# Shaping a nanobody against acyl carrier protein

A phenylalanine stands out from a helix of our target, with a leucine and a methionine beside it and acidic side chains all around. The target is an acyl carrier protein from the Terrabacteria group, and the binder is a nanobody. All the structures and binding outcomes we discuss are computed, and none is measured.

Target sequence: MLERLQAVIADKLSVEVSEVTPEATFREDLGADSLDLFEVVMGIEEEFGISIENEDLEKIQTVGDALAYITDKQ

Starting nanobody: DVQLVESGGGLVQPGGSLRLSCAASGFPFSRSVSGWFRQAPGKEREFIGAISASGTITYYEVSEKGRFTISRDNSKNTLYLQMNSLRPEDTAVYYCAAKARLPGIPEPTYWGQGTLVTVSS

A model of the two together, with the target as the first chain:
């Protein structure tokens, strides 16, 4: 699960997979702007077949937060 | 030659409505995620919301309280922001932005030059 998540994030943000650690923040460490994050969310929804609520996006700041969210929704 | 050009800004009374347009060219707009931002005097640029390439999925910052609607018309390569129930605190320069996907090129965010919206009685 983590490996698939890392691949989606690296692709959408155009970064190396090695930079996509569970502790990495999307905004500060991976350099994502708000449109990048929207693309990442859509990529996650497609890859894992889940729906991410707008209210929950505020809670997802790191790659690890995203993994926890996906795990909870499956 | 990626270009985003906002229009429709101006002076509007509190409680009024305004529709902003953003004309896109130089990239496949219909395949690109896009959105709106604004920057009030003395403030950092603020995200308003985004819309998927097909226009079927939208996201809004919760602070909008449902007053703003993002839409797009891919046949015209145009992004829209409908603003209702405008307040003086909505006074800002409004920017459109898009992820310009070009073959063999990393996916940069492109920005328009902005259109000023002033809400004042």
């Amino acid at each position: 699960m983590l490996e698939r998540l890392q691949a989606v994030i690296a692709d959408k943000l155009s970064v190396e997979v090695s930079e996509v650690t569970p502790e990495a923040t999307f905004r500060e460490d991976l350099g994502a702007d708000s449109l990048d994050l929207f693309e990442v969310v859509m990529g996650i929804e497609e890859e894992f077949g889940i729906s991410i609520e707008n209210e929950d996006l505020e809670k997802i700041q790191t790659v690890g937060d995203a993994l926890a969210y996906i795990t909870d929704k499956q | 030659d990626v270009q985003l050009v906002e229009s429709g800004g101006g002076l509007v009374q509190p409680g009024g409505s305004l529709r902003l347009s953003c004309a896109a060219s130089g990239f496949p707009f219909s395949r690109s995620v896009s959105g709106w931002f604004r920057q009030a005097p003395g403030k950092e640029r603020e995200f308003i919301g985004a819309i998927s390439a097909s226009g079927t999925i939208t996201y809004y910052e919760v602070s909008e309280k449902g007053r703003f609607t993002i839409s797009r018309d891919n046949s015209k390569n145009t992004l829209y922001l409908q603003m209702n129930s405008l307040r003086p605190e909505d006074t800002a320069v409004y920017y459109c932005a898009a992820k310009a996907r070009l073959p063999g090129i990393p996916e940069p965010t492109y920005w328009g030059q902005g259109t000023l919206v002033t809400v004042s009685s």

At the outset, the binder's Val33, Ala50, Ile57 and Tyr59 surround that phenylalanine, target Phe38. The binder's framework residues Phe37 and Phe47 rest against target Ser34, while its CDR3 loop faces target Asp33, Asp36 and Glu39. Numbering runs sequentially along each chain and follows no antibody scheme. Each trial starts from the best design so far, the parent, and its changes are kept only if predicted binding improves.

## Trial 1: S34A

Can you tell me if S34A compromises binding? No, predicted binding is intact. Serine and alanine at this CDR1 position both merely graze target Leu35, so the hydroxyl seems to contribute little.

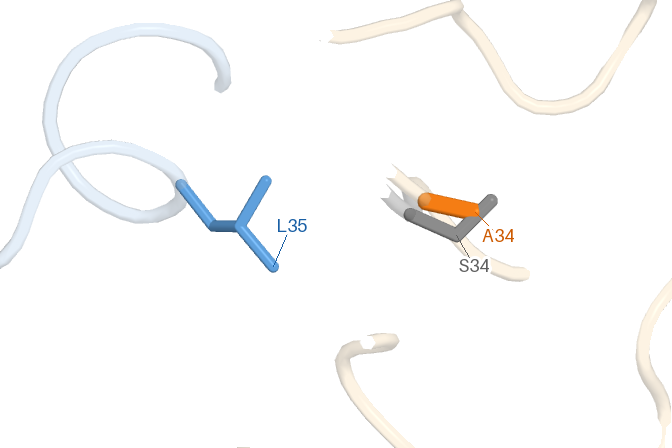
S34A beside target Leu35, with the old side chain in gray, the new one in orange and the target in blue. The close-ups each come from a single predicted structure, whose polar contacts are dashed; some don't hold up in repeat predictions, and the text doesn't count them.

## Trial 2: S52N

Tighter or looser binding after S52N? Neither, really, in the prediction. In CDR2, the binder's Ser52 lies against target Met42. Asparagine reaches target Phe38 as well, but the extra contact brings no clear benefit, and serine stays.

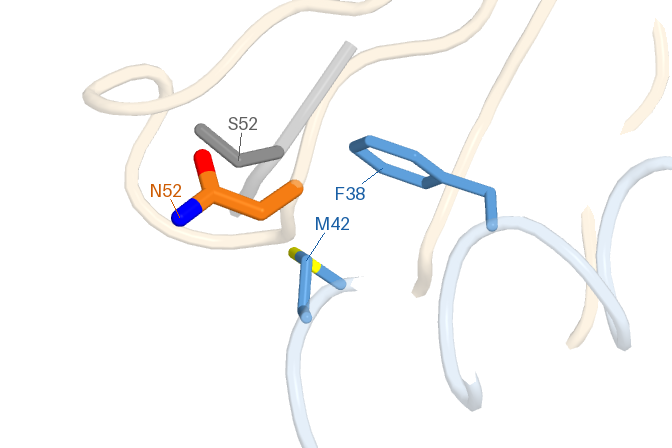
S52N with target Phe38 and Met42.

## Trial 3: I57E and E107N

What's the verdict on I57E with E107N? Favourable: predicted binding improves, and the pair enters the parent. In CDR3, Glu107 sits close to target Glu39, negative against negative. Neutral Asn107 replaces that repulsion with a hydrogen bond, a plausible source of the gain.

In CDR2, Ile57 leans on target Phe38, whereas Glu57 lies against target Met42 and brings its charge near target Glu45. Because the changes arrive together, this trial cannot credit either alone.

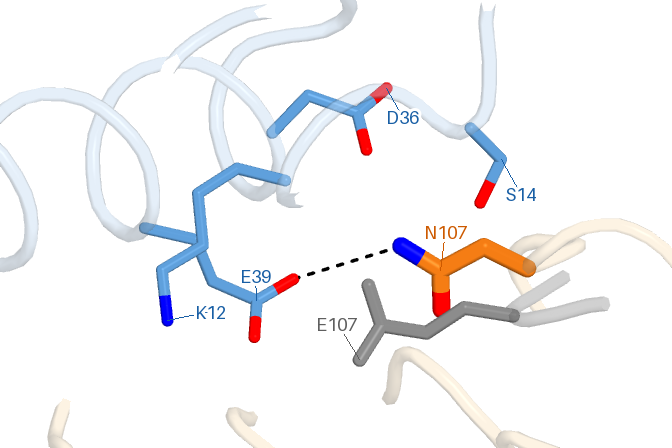
E107N among target Lys12, Ser14, Asp36 and Glu39.

## Trial 4: A50V

Does A50V compromise binding? Yes, modelled binding weakens. Ala50 in CDR2 sits against target Phe38. Valine also reaches target Leu35, but the binder's Glu57 comes away from target Met42. The branched side chain may wedge apart surfaces that already fit.

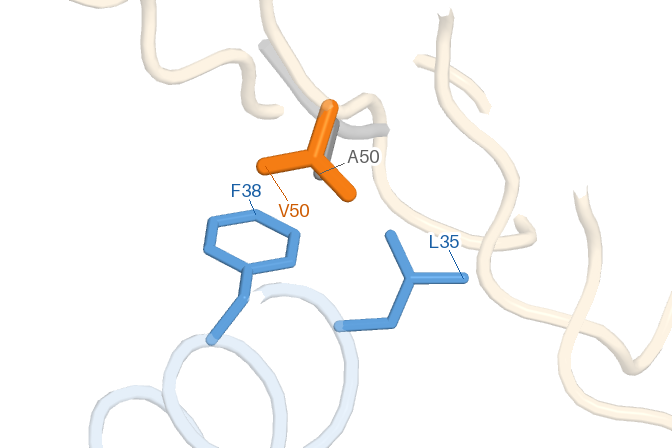
A50V with target Leu35 and Phe38.

## Trial 5: R101L

Is binding tighter or looser after R101L? It is predicted to be much the same. In this parent, Arg101 of CDR3 only brushes target Asp11, Lys12 and Ser14. Leucine settles against target Glu39, and the backbone of binder Ile105 gains a hydrogen bond to target Ser14. However, the binder's Phe37 and Lys99 lose their contact with target Leu35, so gains and losses may cancel.

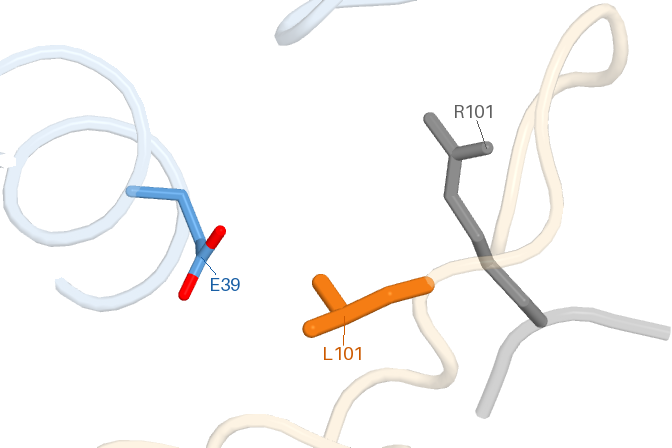
R101L near target Glu39, with the old binder laid onto the new pose.

## Trial 6: S34T

What's the verdict on S34T? Neutral, with computed binding unchanged. Threonine, like serine, only skims target Leu35, and binder Ser52 slips off target Phe38 at no evident cost. Small, uncharged side chains look interchangeable here.

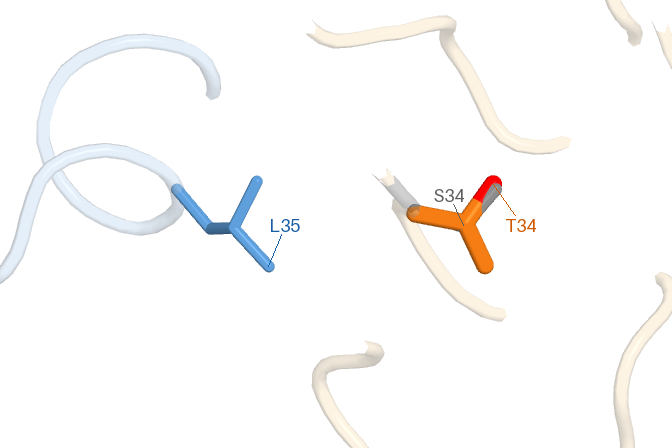
S34T beside target Leu35.

## Trial 7: V33P and N107E

Can you tell me if V33P with N107E compromises binding? Yes, it is predicted to. Val33 in CDR1 touches target Leu35, Phe38 and Glu39, and proline keeps only the last. Binder Glu107 gives up asparagine's hydrogen bond to target Glu39 and finds no stable partner. New CDR3 contacts with target Lys12 and Ser14 apparently fail to compensate, and either change could be responsible.

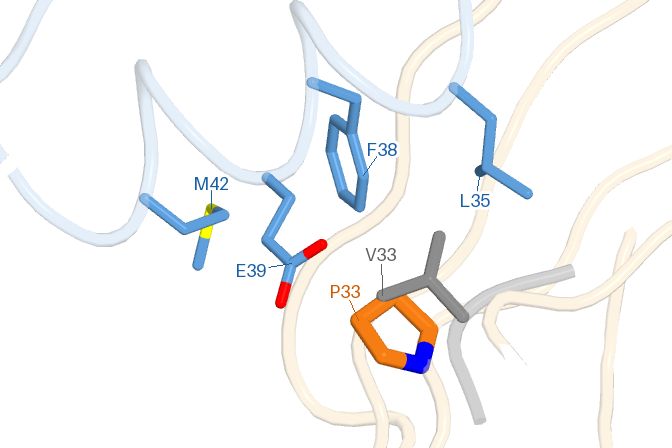
V33P with target Leu35, Phe38, Glu39 and Met42.

## Trial 8: G35A

Tighter or looser after G35A? Far looser, by prediction. The binder's Gly35 hardly meets target Leu35, and the alanine variant cannot be placed reliably on the target, so we have no new contacts to read. Perhaps there is no room for a methyl group, or the backbone needs glycine's freedom.

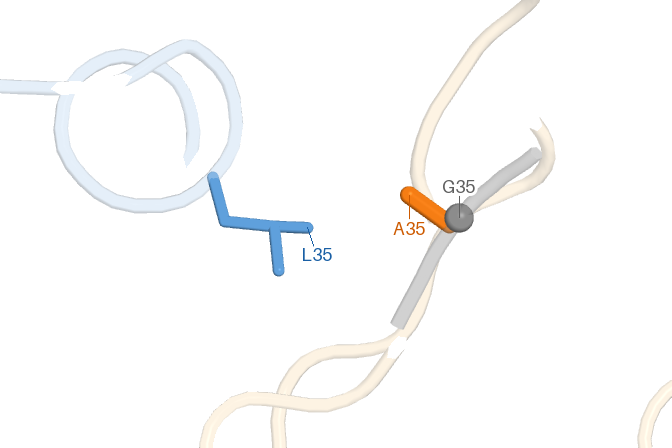
G35A beside target Leu35.

## Trial 9: Y59F

How should we judge Y59F? As neutral: expected binding holds steady. Either ring in CDR2 lies against target Phe38, Asn54 and Leu57, which suggests that the aromatic surface matters more than the hydroxyl. The parent keeps tyrosine.

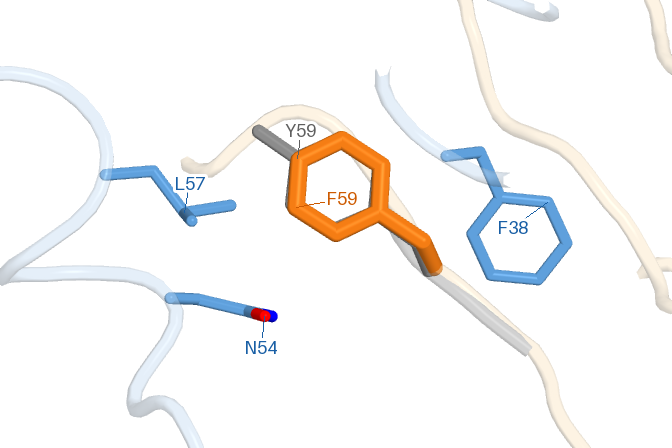
Y59F with target Phe38, Asn54 and Leu57.

## Trial 10: S52W

Does S52W compromise binding? Yes, predicted binding suffers. The parent's Ser52 fits against target Phe38 and Met42. Such greasy neighbours might seem to invite tryptophan, yet the variant yields no trustworthy arrangement of the complex. Since asparagine is tolerated, excess bulk is a reasonable guess.

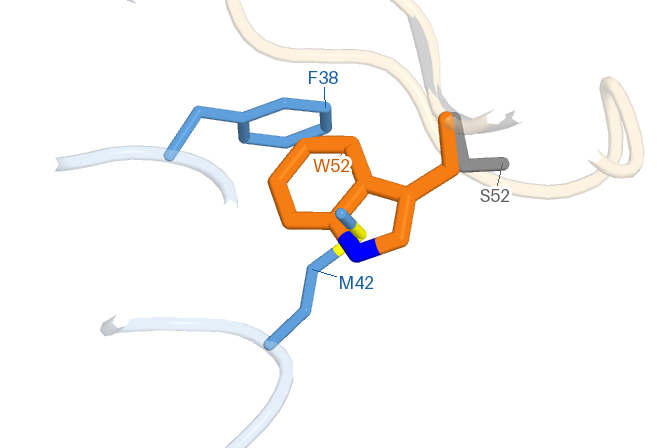
S52W near target Phe38 and Met42, with the variant laid onto the earlier design's pose.

## Trial 11: P108R

Tighter or looser binding after P108R? Tighter in the prediction, so Arg108 joins the parent. Neither proline nor arginine holds a lasting contact with the target, so direct contacts do not explain this.

The neighbours do shift. Binder Lys99 settles against target Glu39, binder Arg101 forms a salt bridge with target Asp11, and binder Asn107 hydrogen-bonds to the backbone of target Lys12. In exchange, Lys99 loses its bridge to target Asp33, and binder Ser52 eases off target Phe38 and Met42. Removing proline may let CDR3 reseat itself, and positive charge may suit this acidic target.

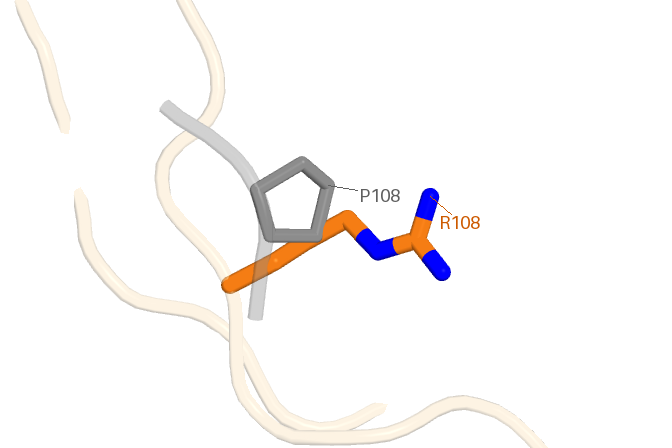
P108R, with no target residue close enough to be drawn.

## Trial 12: N107E

What's the verdict on N107E alone? Unfavourable, with weaker predicted binding. The backbone hydrogen bond to target Ser14 survives, but asparagine's bonds to target Glu39 and the Lys12 backbone vanish, and a negative charge again sits beside Glu39. With the change isolated, we can say that asparagine is preferred to glutamate, probably because an amide donates hydrogen bonds where a carboxylate cannot.

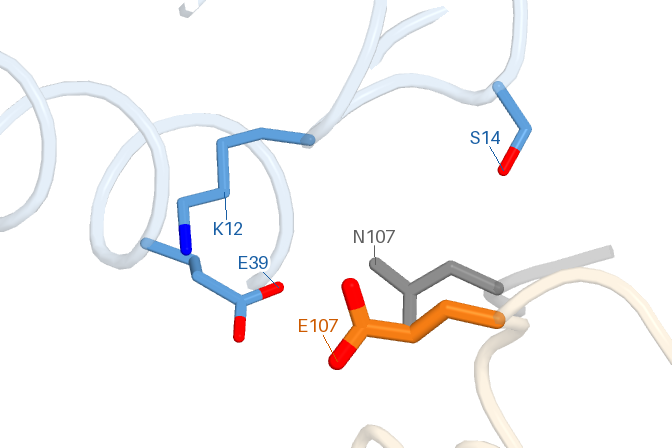
N107E with target Lys12, Ser14 and Glu39.

## Trial 13: S34D and T58R

Can you tell me if S34D with T58R compromises binding? Yes, and the predicted loss is large. Binder residue 34 still just grazes target Leu35. Binder Thr58 brushes target Phe38 and Asn54, while arginine there finds no steady partner.

Elsewhere, the binder's Val33, Lys99 and Arg101 lose contacts with target Leu35, Glu39 and Asp11, respectively. That suggests an indirect disturbance of the loops, which we cannot assign to either change.

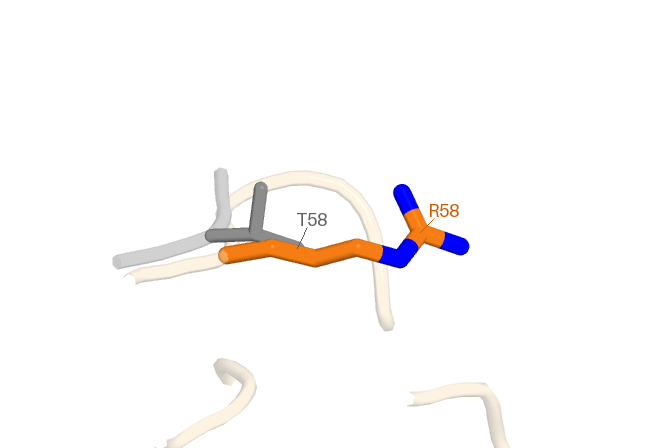
T58R, with no target residue near enough to be shown.

## Trial 14: A98L

Is binding tighter or looser after A98L? Looser, as modelled. At the base of CDR3, both side chains scarcely reach target Leu35. With leucine, binder Lys99 stops resting on target Glu39 and binder Arg101 loses its salt bridge to target Asp11, although the binder's Tyr60 and Val62 pick up target Asn54. The added bulk may push the loop out of position.

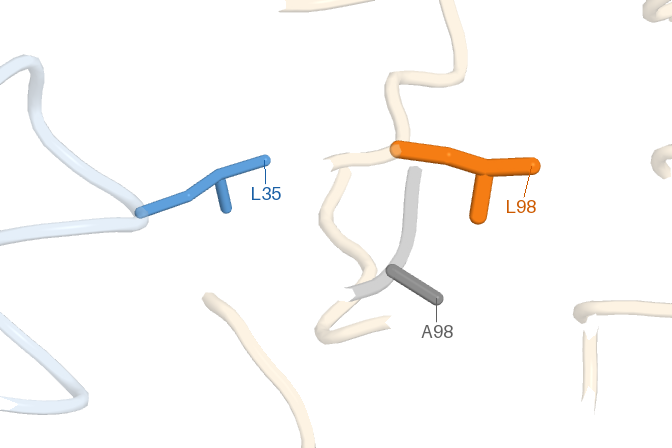
A98L beside target Leu35.

## Trial 15: T109K

What's the verdict on T109K? Strongly favourable: predicted binding improves greatly, and Lys109 enters the parent. Threonine in this CDR3 position offers a hydrogen bond to target Asp33. Lysine lies along target Asp33 and Leu35 and forms salt bridges with target Asp33 and Asp36.

Its chemistry appears to match the patch, with a hydrocarbon stem for the leucine and a positive tip for the acids. Binder Lys99 also gains a salt bridge to target Glu39, while target Leu35 trades contact with binder Val33 for binder Phe47.

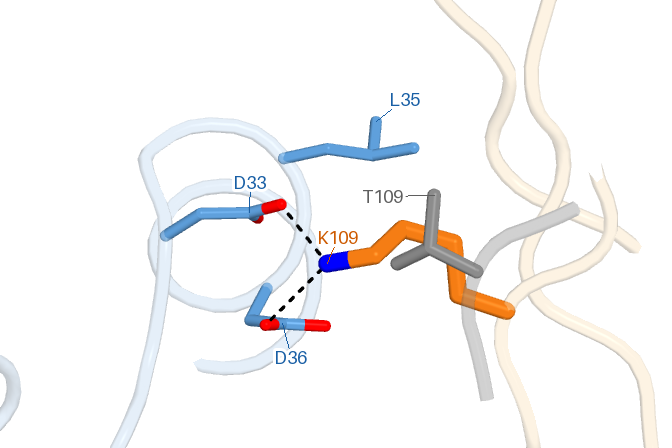
T109K with target Asp33, Leu35 and Asp36.

## Trial 16: S52R

Does S52R compromise binding? Yes, computed binding is weaker. In this parent, Ser52 makes only glancing contact with target Phe38 and Met42. Arginine presses on both and forms a salt bridge with target Glu45, but binder Glu57 loses its hold on Met42. As with tryptophan, size may be the trouble, here outweighing an attractive charge pair.

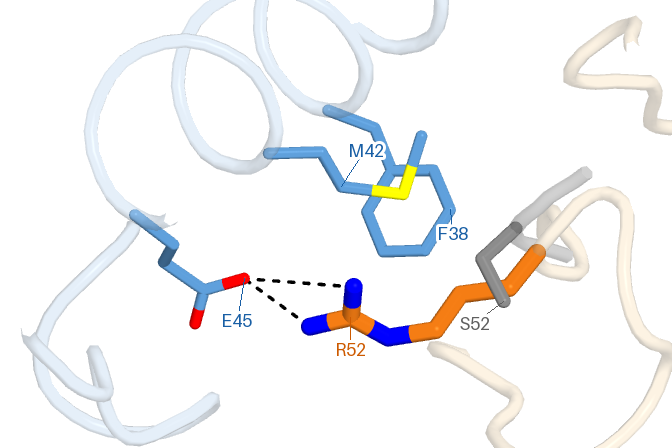
S52R with target Phe38, Met42 and Glu45.

## Trial 17: E57I and N107R

Tighter or looser after E57I with N107R? Much looser, in the prediction. Binder Ile57 keeps contact with target Met42, adds target Phe38 and removes the repulsion with target Glu45. Binder Arg107 forms salt bridges with target Asp11 and Glu39 but, unlike asparagine, puts positive charge beside target Lys12. The backbone of binder Thr58 also loses its hydrogen bond to target Asn54. These costs may matter, but the contacts do not fully explain so large a drop, and neither change is isolated.

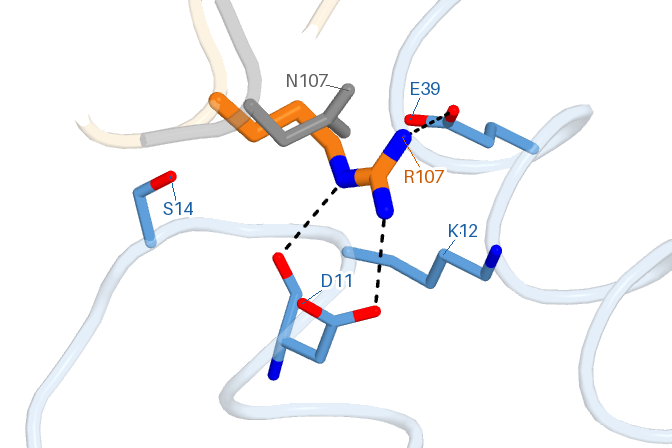
N107R among target Asp11, Lys12, Ser14 and Glu39.

## What does this target want?

The best design overall comes from trial 15. It carries I57E, E107N, P108R and T109K, has a confidently modelled interface, and is predicted to bind far better than the starting nanobody.

Final sequence: DVQLVESGGGLVQPGGSLRLSCAASGFPFSRSVSGWFRQAPGKEREFIGAISASGTETYYEVSEKGRFTISRDNSKNTLYLQMNSLRPEDTAVYYCAAKARLPGIPNRKYWGQGTLVTVSS

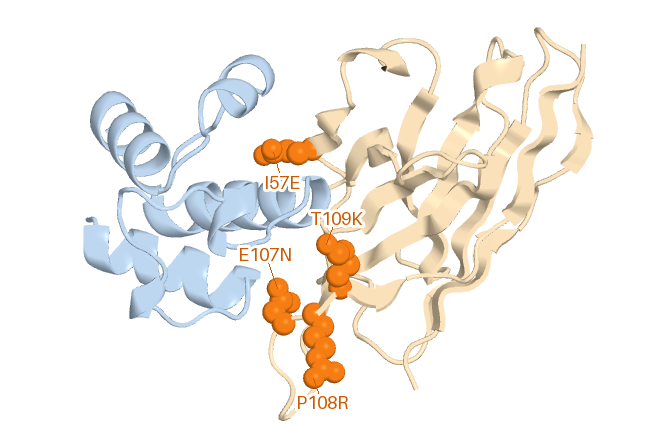
The whole final complex, with the target in pale blue, the binder in pale orange and the side chains that differ from the start as orange spheres.

Over target Leu35 and Phe38, the predictions favour a close-fitting, largely nonpolar surface, supplied by the binder's Val33, Phe37, Phe47, a small Ala50 and either tyrosine or phenylalanine at 59. Binder Glu57 covers target Met42, though its own contribution is never isolated.

For the surrounding acids, they favour well-placed positive charge in CDR3: Lys109 for target Asp33 and Asp36, Lys99 for target Asp36 and Glu39, and Arg101 for target Asp11, although leucine is tolerated at 101 in an earlier parent. Binder Arg108 appears to help indirectly. At binder position 107, between target Lys12 and Glu39, the favoured side chain is asparagine, a neutral hydrogen-bond donor.

On the binder, the predictions argue against glutamate at 107, large side chains at 52, and added bulk at Gly35, Ala50 or Ala98. They also disfavour the pairs V33P with N107E, S34D with T58R, and E57I with N107R. Even on so acidic a target, a new salt bridge seems to improve predicted binding only when the whole side chain suits its surroundings.